A tryptophan on a surface loop is the most distinctive residue of this site on sarcosine oxidase subunit gamma from Rhodobacterales. Around it lie small strand residues, leucines and several charged side chains. The binder is a helical miniprotein of 66 residues. Every structure and outcome here comes from prediction, and nothing has been measured.

Target sequence: MANPISALHEILRKVPSAGETAGVTLREIPSFHLTQIAAWPETLAEVSARVAQGLQEGGRAPAPGRVMALGDALMLRVEPLKYWLLSTDQPLQLPKISAEEGATLDISHARTLLSVSGPRAADLLMHYLPLDLREAAFAEGALASSAMHHVGVTLWRSGTEFHMALPRSFAATLTDLLCQSAQQYGLRLG

Starting binder: SSEEELYELAKDYFEENDEDPKEVAKSFYEQNKDKFSMKQIFLQIMQLDDYGLDSNKVYKLYKKFQ

A model of the two together, with the target as the first chain:
Amino acid sequence: MANPISALHEILRKVPSAGETAGVTLREIPSFHLTQIAAWPETLAEVSARVAQGLQEGGRAPAPGRVMALGDALMLRVEPLKYWLLSTDQPLQLPKISAEEGATLDISHARTLLSVSGPRAADLLMHYLPLDLREAAFAEGALASSAMHHVGVTLWRSGTEFHMALPRSFAATLTDLLCQSAQQYGLRLG
Amino acid sequence: SSEEELYELAKDYFEENDEDPKEVAKSFYEQNKDKFSMKQIFLQIMQLDDYGLDSNKVYKLYKKFQ
Repeated sequence: MANPISALHEILRKVPSAGETAGVTLREIPSFHLTQIAAWPETLAEVSARVAQGLQEGGRAPAPGRVMALGDALMLRVEPLKYWLLSTDQPLQLPKISAEEGATLDISHARTLLSVSGPRAADLLMHYLPLDLREAAFAEGALASSAMHHVGVTLWRSGTEFHMALPRSFAATLTDLLCQSAQQYGLRLG
Repeated sequence: SSEEELYELAKDYFEENDEDPKEVAKSFYEQNKDKFSMKQIFLQIMQLDDYGLDSNKVYKLYKKFQ
């Protein structure tokens, strides 16, 4: 099924770890299922409701710029007409979506996922992203699409952690930059 | 599937054509309209990333083609 060894394994193995007092903890999420769903404005409400309900009875799709935890999955509103479904345990079973009302795409192998946490995580990320990432401006469940060195990235806050989805082809370069910058705060690898 | 095939065709076309993304979308549609509906084609273009067309821009372009 999926390759258990990530593209980042060699880079992360070489990074010294600051231990328990680190300002930033960075972790690659090694296994996940990620599906992209697109729909038209005329079909979006029905398609997104069908998907959310299928994930959790009574579930509601997230508003723009938001993430919803539904059952064992996250539903992310990544663009006005696009959602992502993320699961780290099991593949998601999607309801039927006709080709005229929407489209689905497995993008699990096109992305690398990172978790970035710690008391200096927001400071680290704001070096690269033109976003206010303090909790008052970017609270639990917030999501934004942005760019890091001209590469599109998707960022969201869930729990006490930031999560980033990086295009796989740029993941090694971007992660190396994050690790190098995080050294100034003390970097722990999770 | 025909959905995955259309997506890969769109992705390859956008990777091979370094022009205005709106013009690339228009020419891709013209080349594929005999095999796929306009909705199908523009939904797969909407699935693309990193080509300068977010979902709102794709929808606006689709509306102009109607």

Replacements are always in the binder. Each step is compared with the working design, the best so far.

## Step 1: L48Q+S55E

The backbone of binder Leu48, in a loop, hydrogen-bonds to target Lys82, while Ser55 in helix 4 hydrogen-bonds to target Glu79 and Leu81. The pair underperforms badly in silico. Gln48 only grazes Lys82, and Glu55 brings a negative charge close to Glu79. Repulsion is plausible, though neither replacement is isolated.

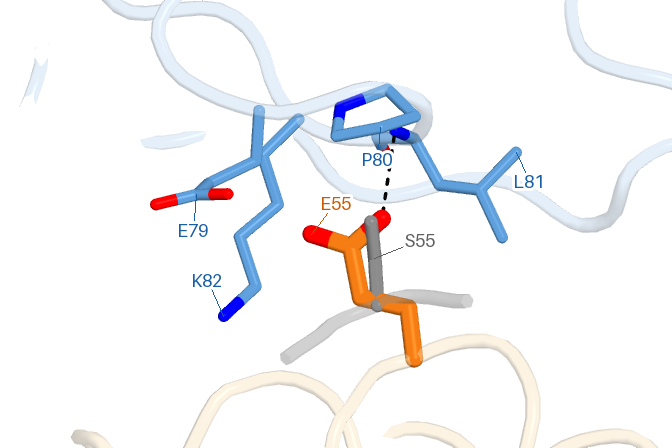
S55E beside target Glu79, Pro80, Leu81 and Lys82, with the old side chain gray, the new one orange and the target's residues blue. Here and below, any dashes link polar atoms that lie close in one sampled model; the description keeps to bonds found in a majority of the models.

## Step 2: Q47E+D49H

Binder Gln47, in helix 3, hydrogen-bonds to target Gln36 and the Ala103 backbone; loop residue Asp49 forms a salt bridge with target Arg111. In silico, this variant underperforms by a wide margin. It has no reliable predicted placement, so the fault cannot be assigned to either replacement.

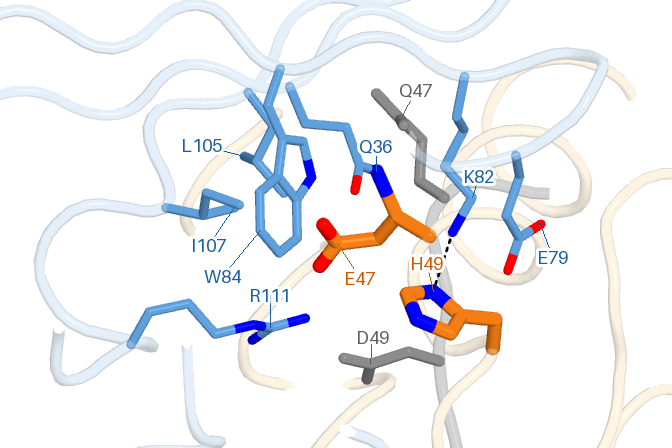
Q47E+D49H near target Gln36, Lys82, Leu105 and Arg111.

## Step 3: Y62F

Tyr62, in binder helix 4, rests against target Trp40. The replacement outperforms the working design in silico and is kept. Phe62 makes the same contact, so the gain has no clear explanation, although a ring without a hydroxyl may be easier to bury.

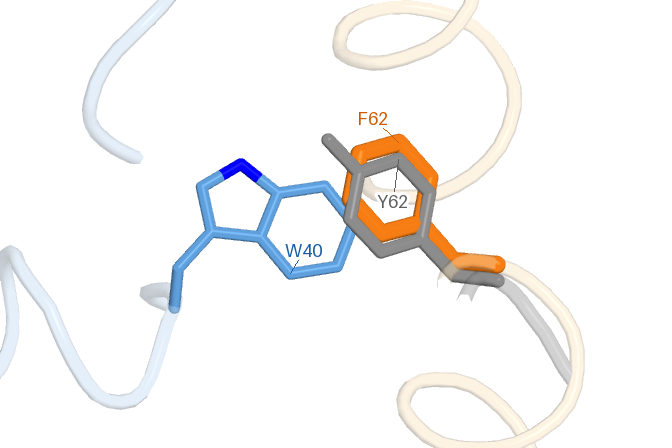
Y62F next to target Trp40.

## Step 4: L43K

Leu43, in binder helix 3, lies against target Ala39, Trp40 and Gly102. Lysine underperforms severely in silico. The complex cannot be modelled with confidence, perhaps because this largely nonpolar patch accommodates a charge poorly.

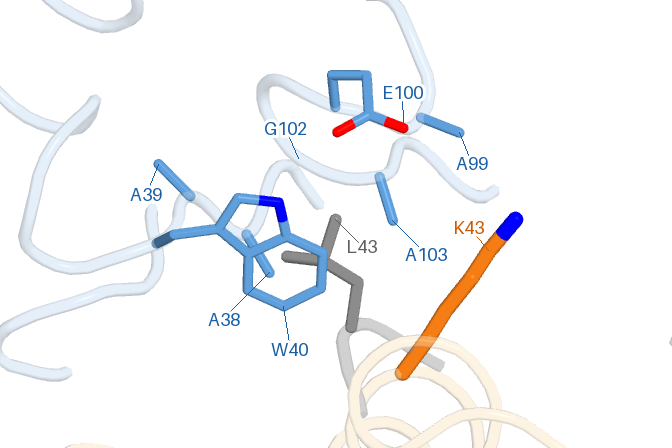
L43K near target Ala39, Trp40 and Gly102.

## Step 5: D49W

In the working design, binder Asp49 pairs with target Lys82 and Arg111 but also sits near the like-charged Glu79. The result is a large underperformance in silico. Trp49 hardly reaches Lys82 and the position loses its salt bridges, suggesting that bulk cannot substitute for polar contacts here.

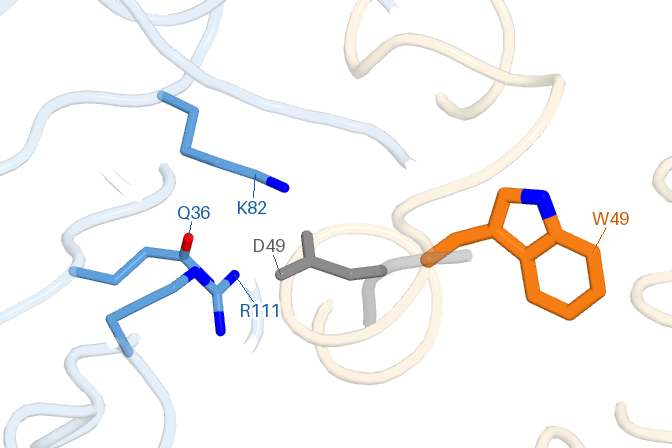
D49W with target Gln36, Lys82 and Arg111.

## Step 6: L43F

Binder Leu43 again starts against target Ala39, Trp40 and Gly102. Phenylalanine underperforms in silico. Its ring additionally reaches target Glu101 and Ala103, while binder Lys39 leaves Trp40 for target Glu100. The larger side chain may crowd the patch.

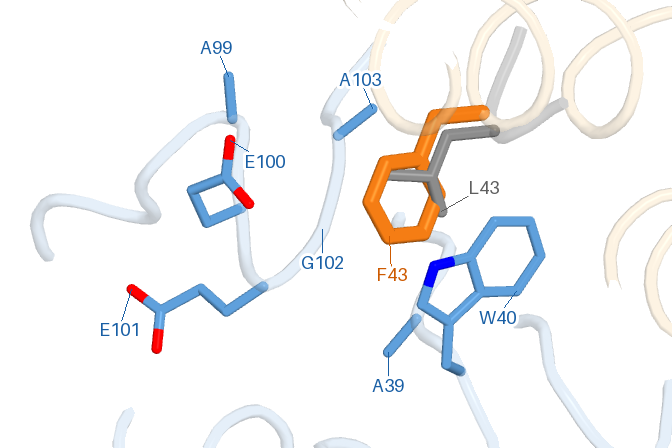
L43F beside target Ala39, Trp40, Glu101, Gly102 and Ala103.

## Step 7: D49N

Binder Asp49 bridges to target Lys82 and Arg111, with Glu79 nearby. In silico the amide outperforms the acid, and it joins Phe62 in the working design. Asn49 hydrogen-bonds to target Gln36 and Lys82, and binder Asp50 takes over the salt bridge to Arg111. The change probably relieves repulsion from Glu79 while preserving polar contacts.

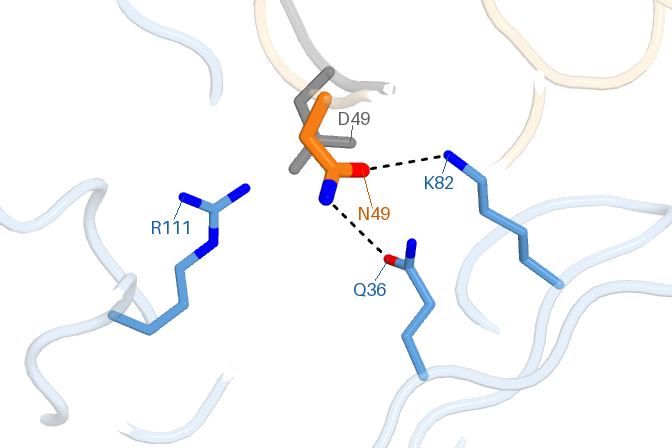
D49N among target Gln36, Lys82 and Arg111.

## Step 8: N56D+F62Y

In binder helix 4, Asn56 touches target Pro80 and Phe62 touches Trp40. The variant roughly matches the working design in silico and is not kept. Both new residues retain those partners. Since phenylalanine beat tyrosine earlier, Asp56 may be offsetting a loss at position 62.

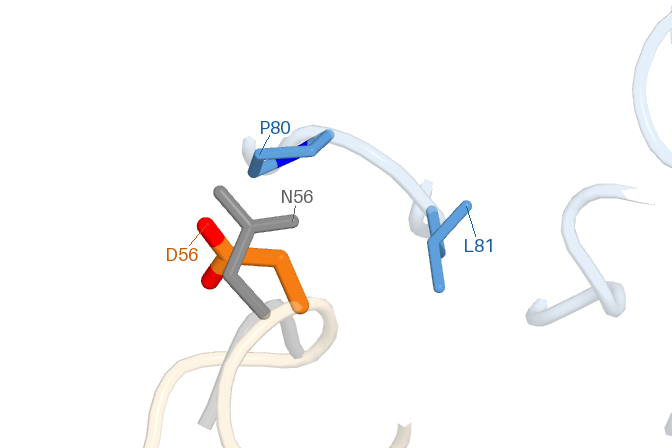
N56D next to target Pro80 and Leu81.

## Step 9: D54T

Binder loop residue Asp54 makes only glancing contact with target Glu79. Performance in silico is essentially unchanged, so Asp54 stays. Threonine is equally peripheral, which may explain why removing the charge matters little.

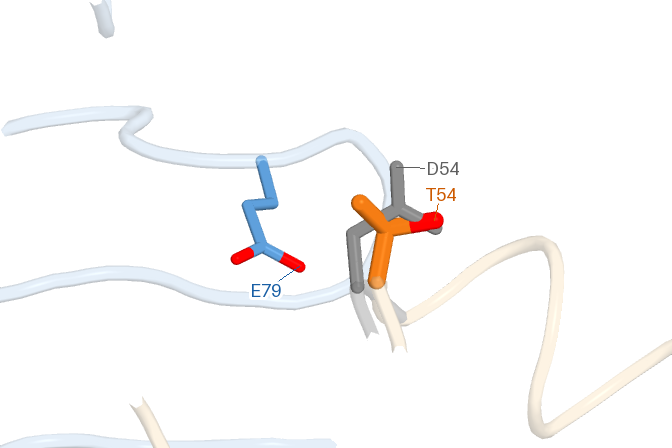
D54T near target Glu79.

## Step 10: N49G

Binder Asn49 hydrogen-bonds to target Gln36 and Lys82. Glycine underperforms heavily in silico. The amide's bonds disappear, as do the links from binder Leu48 to Lys82 and from binder Asp50 to target Arg111. Added flexibility may unsettle the whole loop.

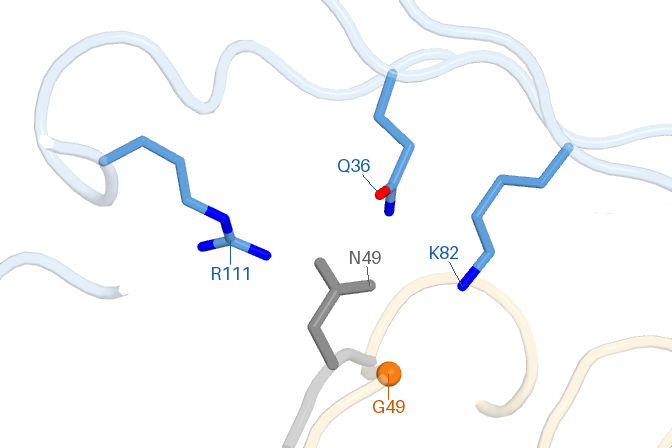
N49G with target Gln36, Lys82 and Arg111.

## Step 11: D50F

Asp50, in the same binder loop, holds the salt bridge to target Arg111. This replacement underperforms by a long way in silico. Phe50 finds no lasting partner on the target, so a charge pair is apparently given up for nothing.

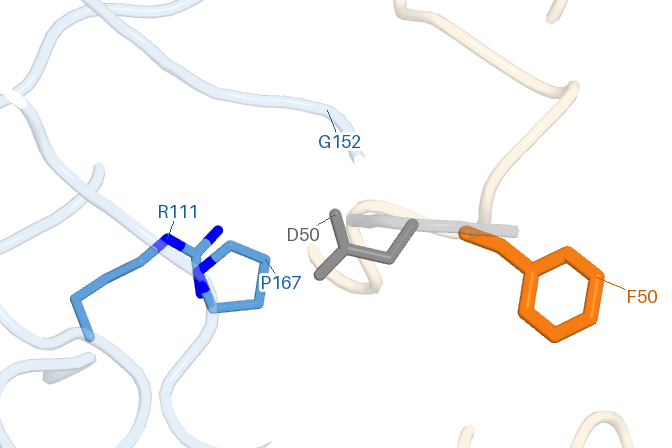
D50F near target Arg111, Gly152 and Pro167.

## Step 12: Q47L

Binder Gln47 hydrogen-bonds to target Gln36 and the Ala103 backbone, and touches Ala38 and Leu105. With leucine, the design underperforms in silico. Leu47 keeps the backbone bond to Gln36 and lies along target Ala103, Thr104 and Leu105, but packing seems not to repay the lost side-chain hydrogen bonds.

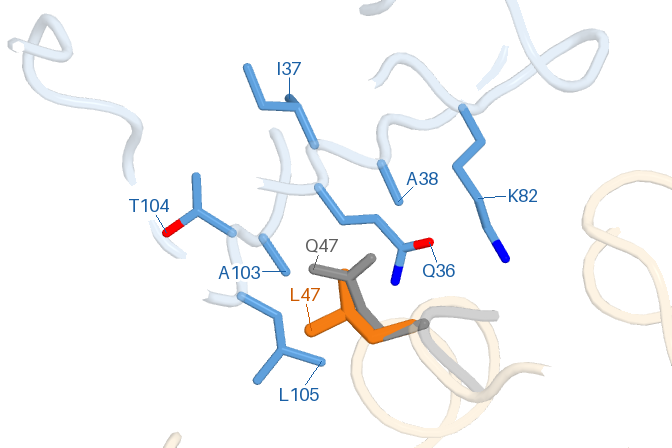
Q47L beside target Gln36, Ala103, Thr104 and Leu105.

## Step 13: M46F+S55A

Met46, in binder helix 3, nestles against target Ala38, Trp40 and Leu81; binder Ser55 hydrogen-bonds to target Glu79 and Leu81. Together the replacements underperform sharply in silico. No dependable binding arrangement emerges. A rigid ring in place of flexible methionine, the missing hydroxyl, or both could be responsible.

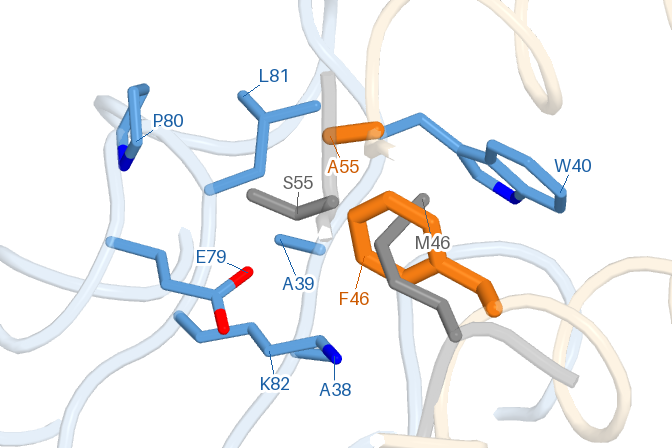
M46F+S55A with target Ala38, Trp40, Glu79 and Leu81.

## Step 14: F42L

Phe42, in binder helix 3, only brushes target Trp40 in the working design. Leucine underperforms it in silico. Leu42 does pack against Trp40, but binder Leu48 loses its backbone bond to target Lys82. The local contacts do not explain this; the ring may support the binder's own fold.

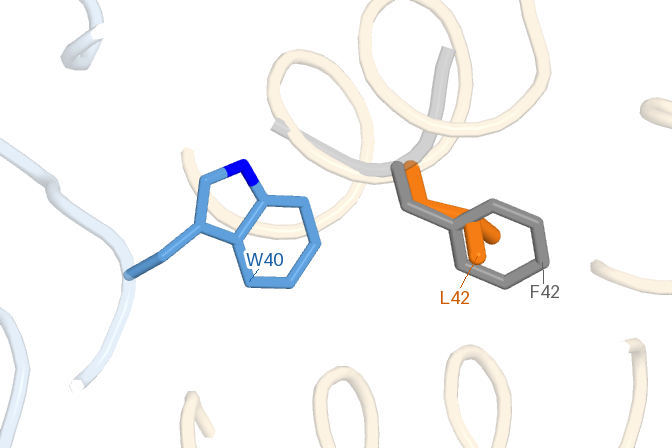
F42L next to target Trp40.

## Step 15: D54T+N56D

Binder Asp54 skims target Glu79, and Asn56 rests on target Pro80. The combination outperforms the working design in silico, and both replacements are adopted. Thr54 now packs against Glu79, Asp56 stays on Pro80, and binder Gln47 hydrogen-bonds to the target Thr104 backbone. Moving the negative charge away from Glu79 may allow closer seating. D54T alone made little difference, and N56D is never tested alone, so the credit goes to the pair.

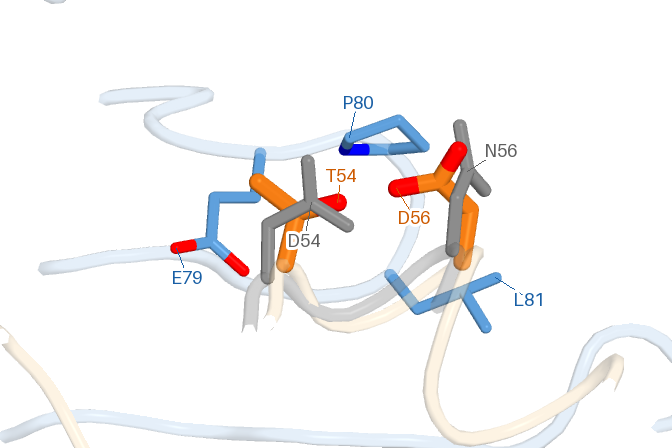
D54T+N56D beside target Glu79, Pro80 and Leu81.

## Step 16: Q47V

Binder Gln47 now hydrogen-bonds to target Gln36 and Thr104 and packs against Ala103 and Leu105. In silico, valine underperforms greatly. It keeps the backbone bond to Gln36 and touches target Ala38 and Ala103, but no longer reaches Thr104 or Leu105. Like leucine it lacks the amide, and its shorter, branched shape probably costs more.

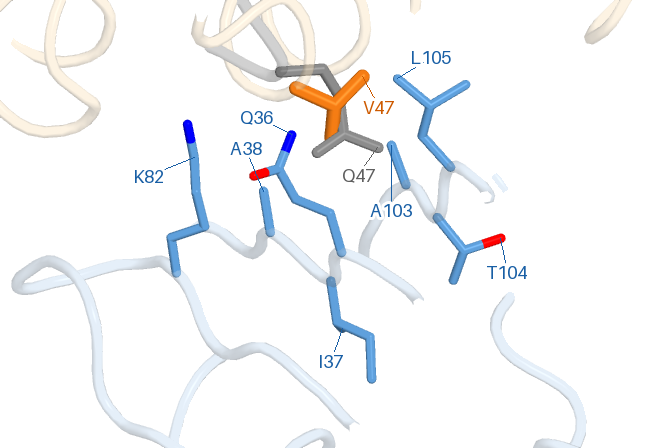
Q47V near target Gln36, Ala38, Ala103, Thr104 and Leu105.

## The final design

The best design comes from step 15 and carries D49N+D54T+N56D+Y62F. It far outperforms the starting binder in silico, and its interface is predicted with confidence.

Final binder: SSEEELYELAKDYFEENDEDPKEVAKSFYEQNKDKFSMKQIFLQIMQLNDYGLTSDKVYKLFKKFQ

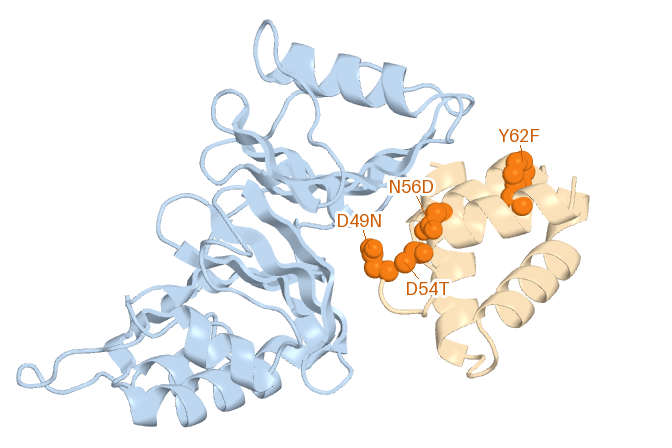
The final complex, with the target pale blue, the binder pale orange and the side chains that differ from the start as orange spheres.

## What the target asks of a binder

The predictions favor nonpolar cover for target Trp40, provided by binder Leu43, Met46, Tyr59 and Phe62. Leucine suits position 43 better than lysine or phenylalanine, and phenylalanine is preferred at 62 and at the less directly involved 42.

Beside this patch, the predictions favor specific polar partners: binder Gln47 for target Gln36 and the Thr104 backbone, Asn49 for target Gln36 and Lys82, and Asp50 for target Arg111. Binder Ser55 hydrogen-bonds to target Glu79 and Leu81, and the Thr54 and Asp56 pair is favored around it. The case for Met46 and Ser55 rests on modelled contacts and double replacements only.

The models argue against nonpolar side chains at binder positions 47 and 50, tryptophan or glycine at 49, and probably acidic groups pressed close to target Glu79.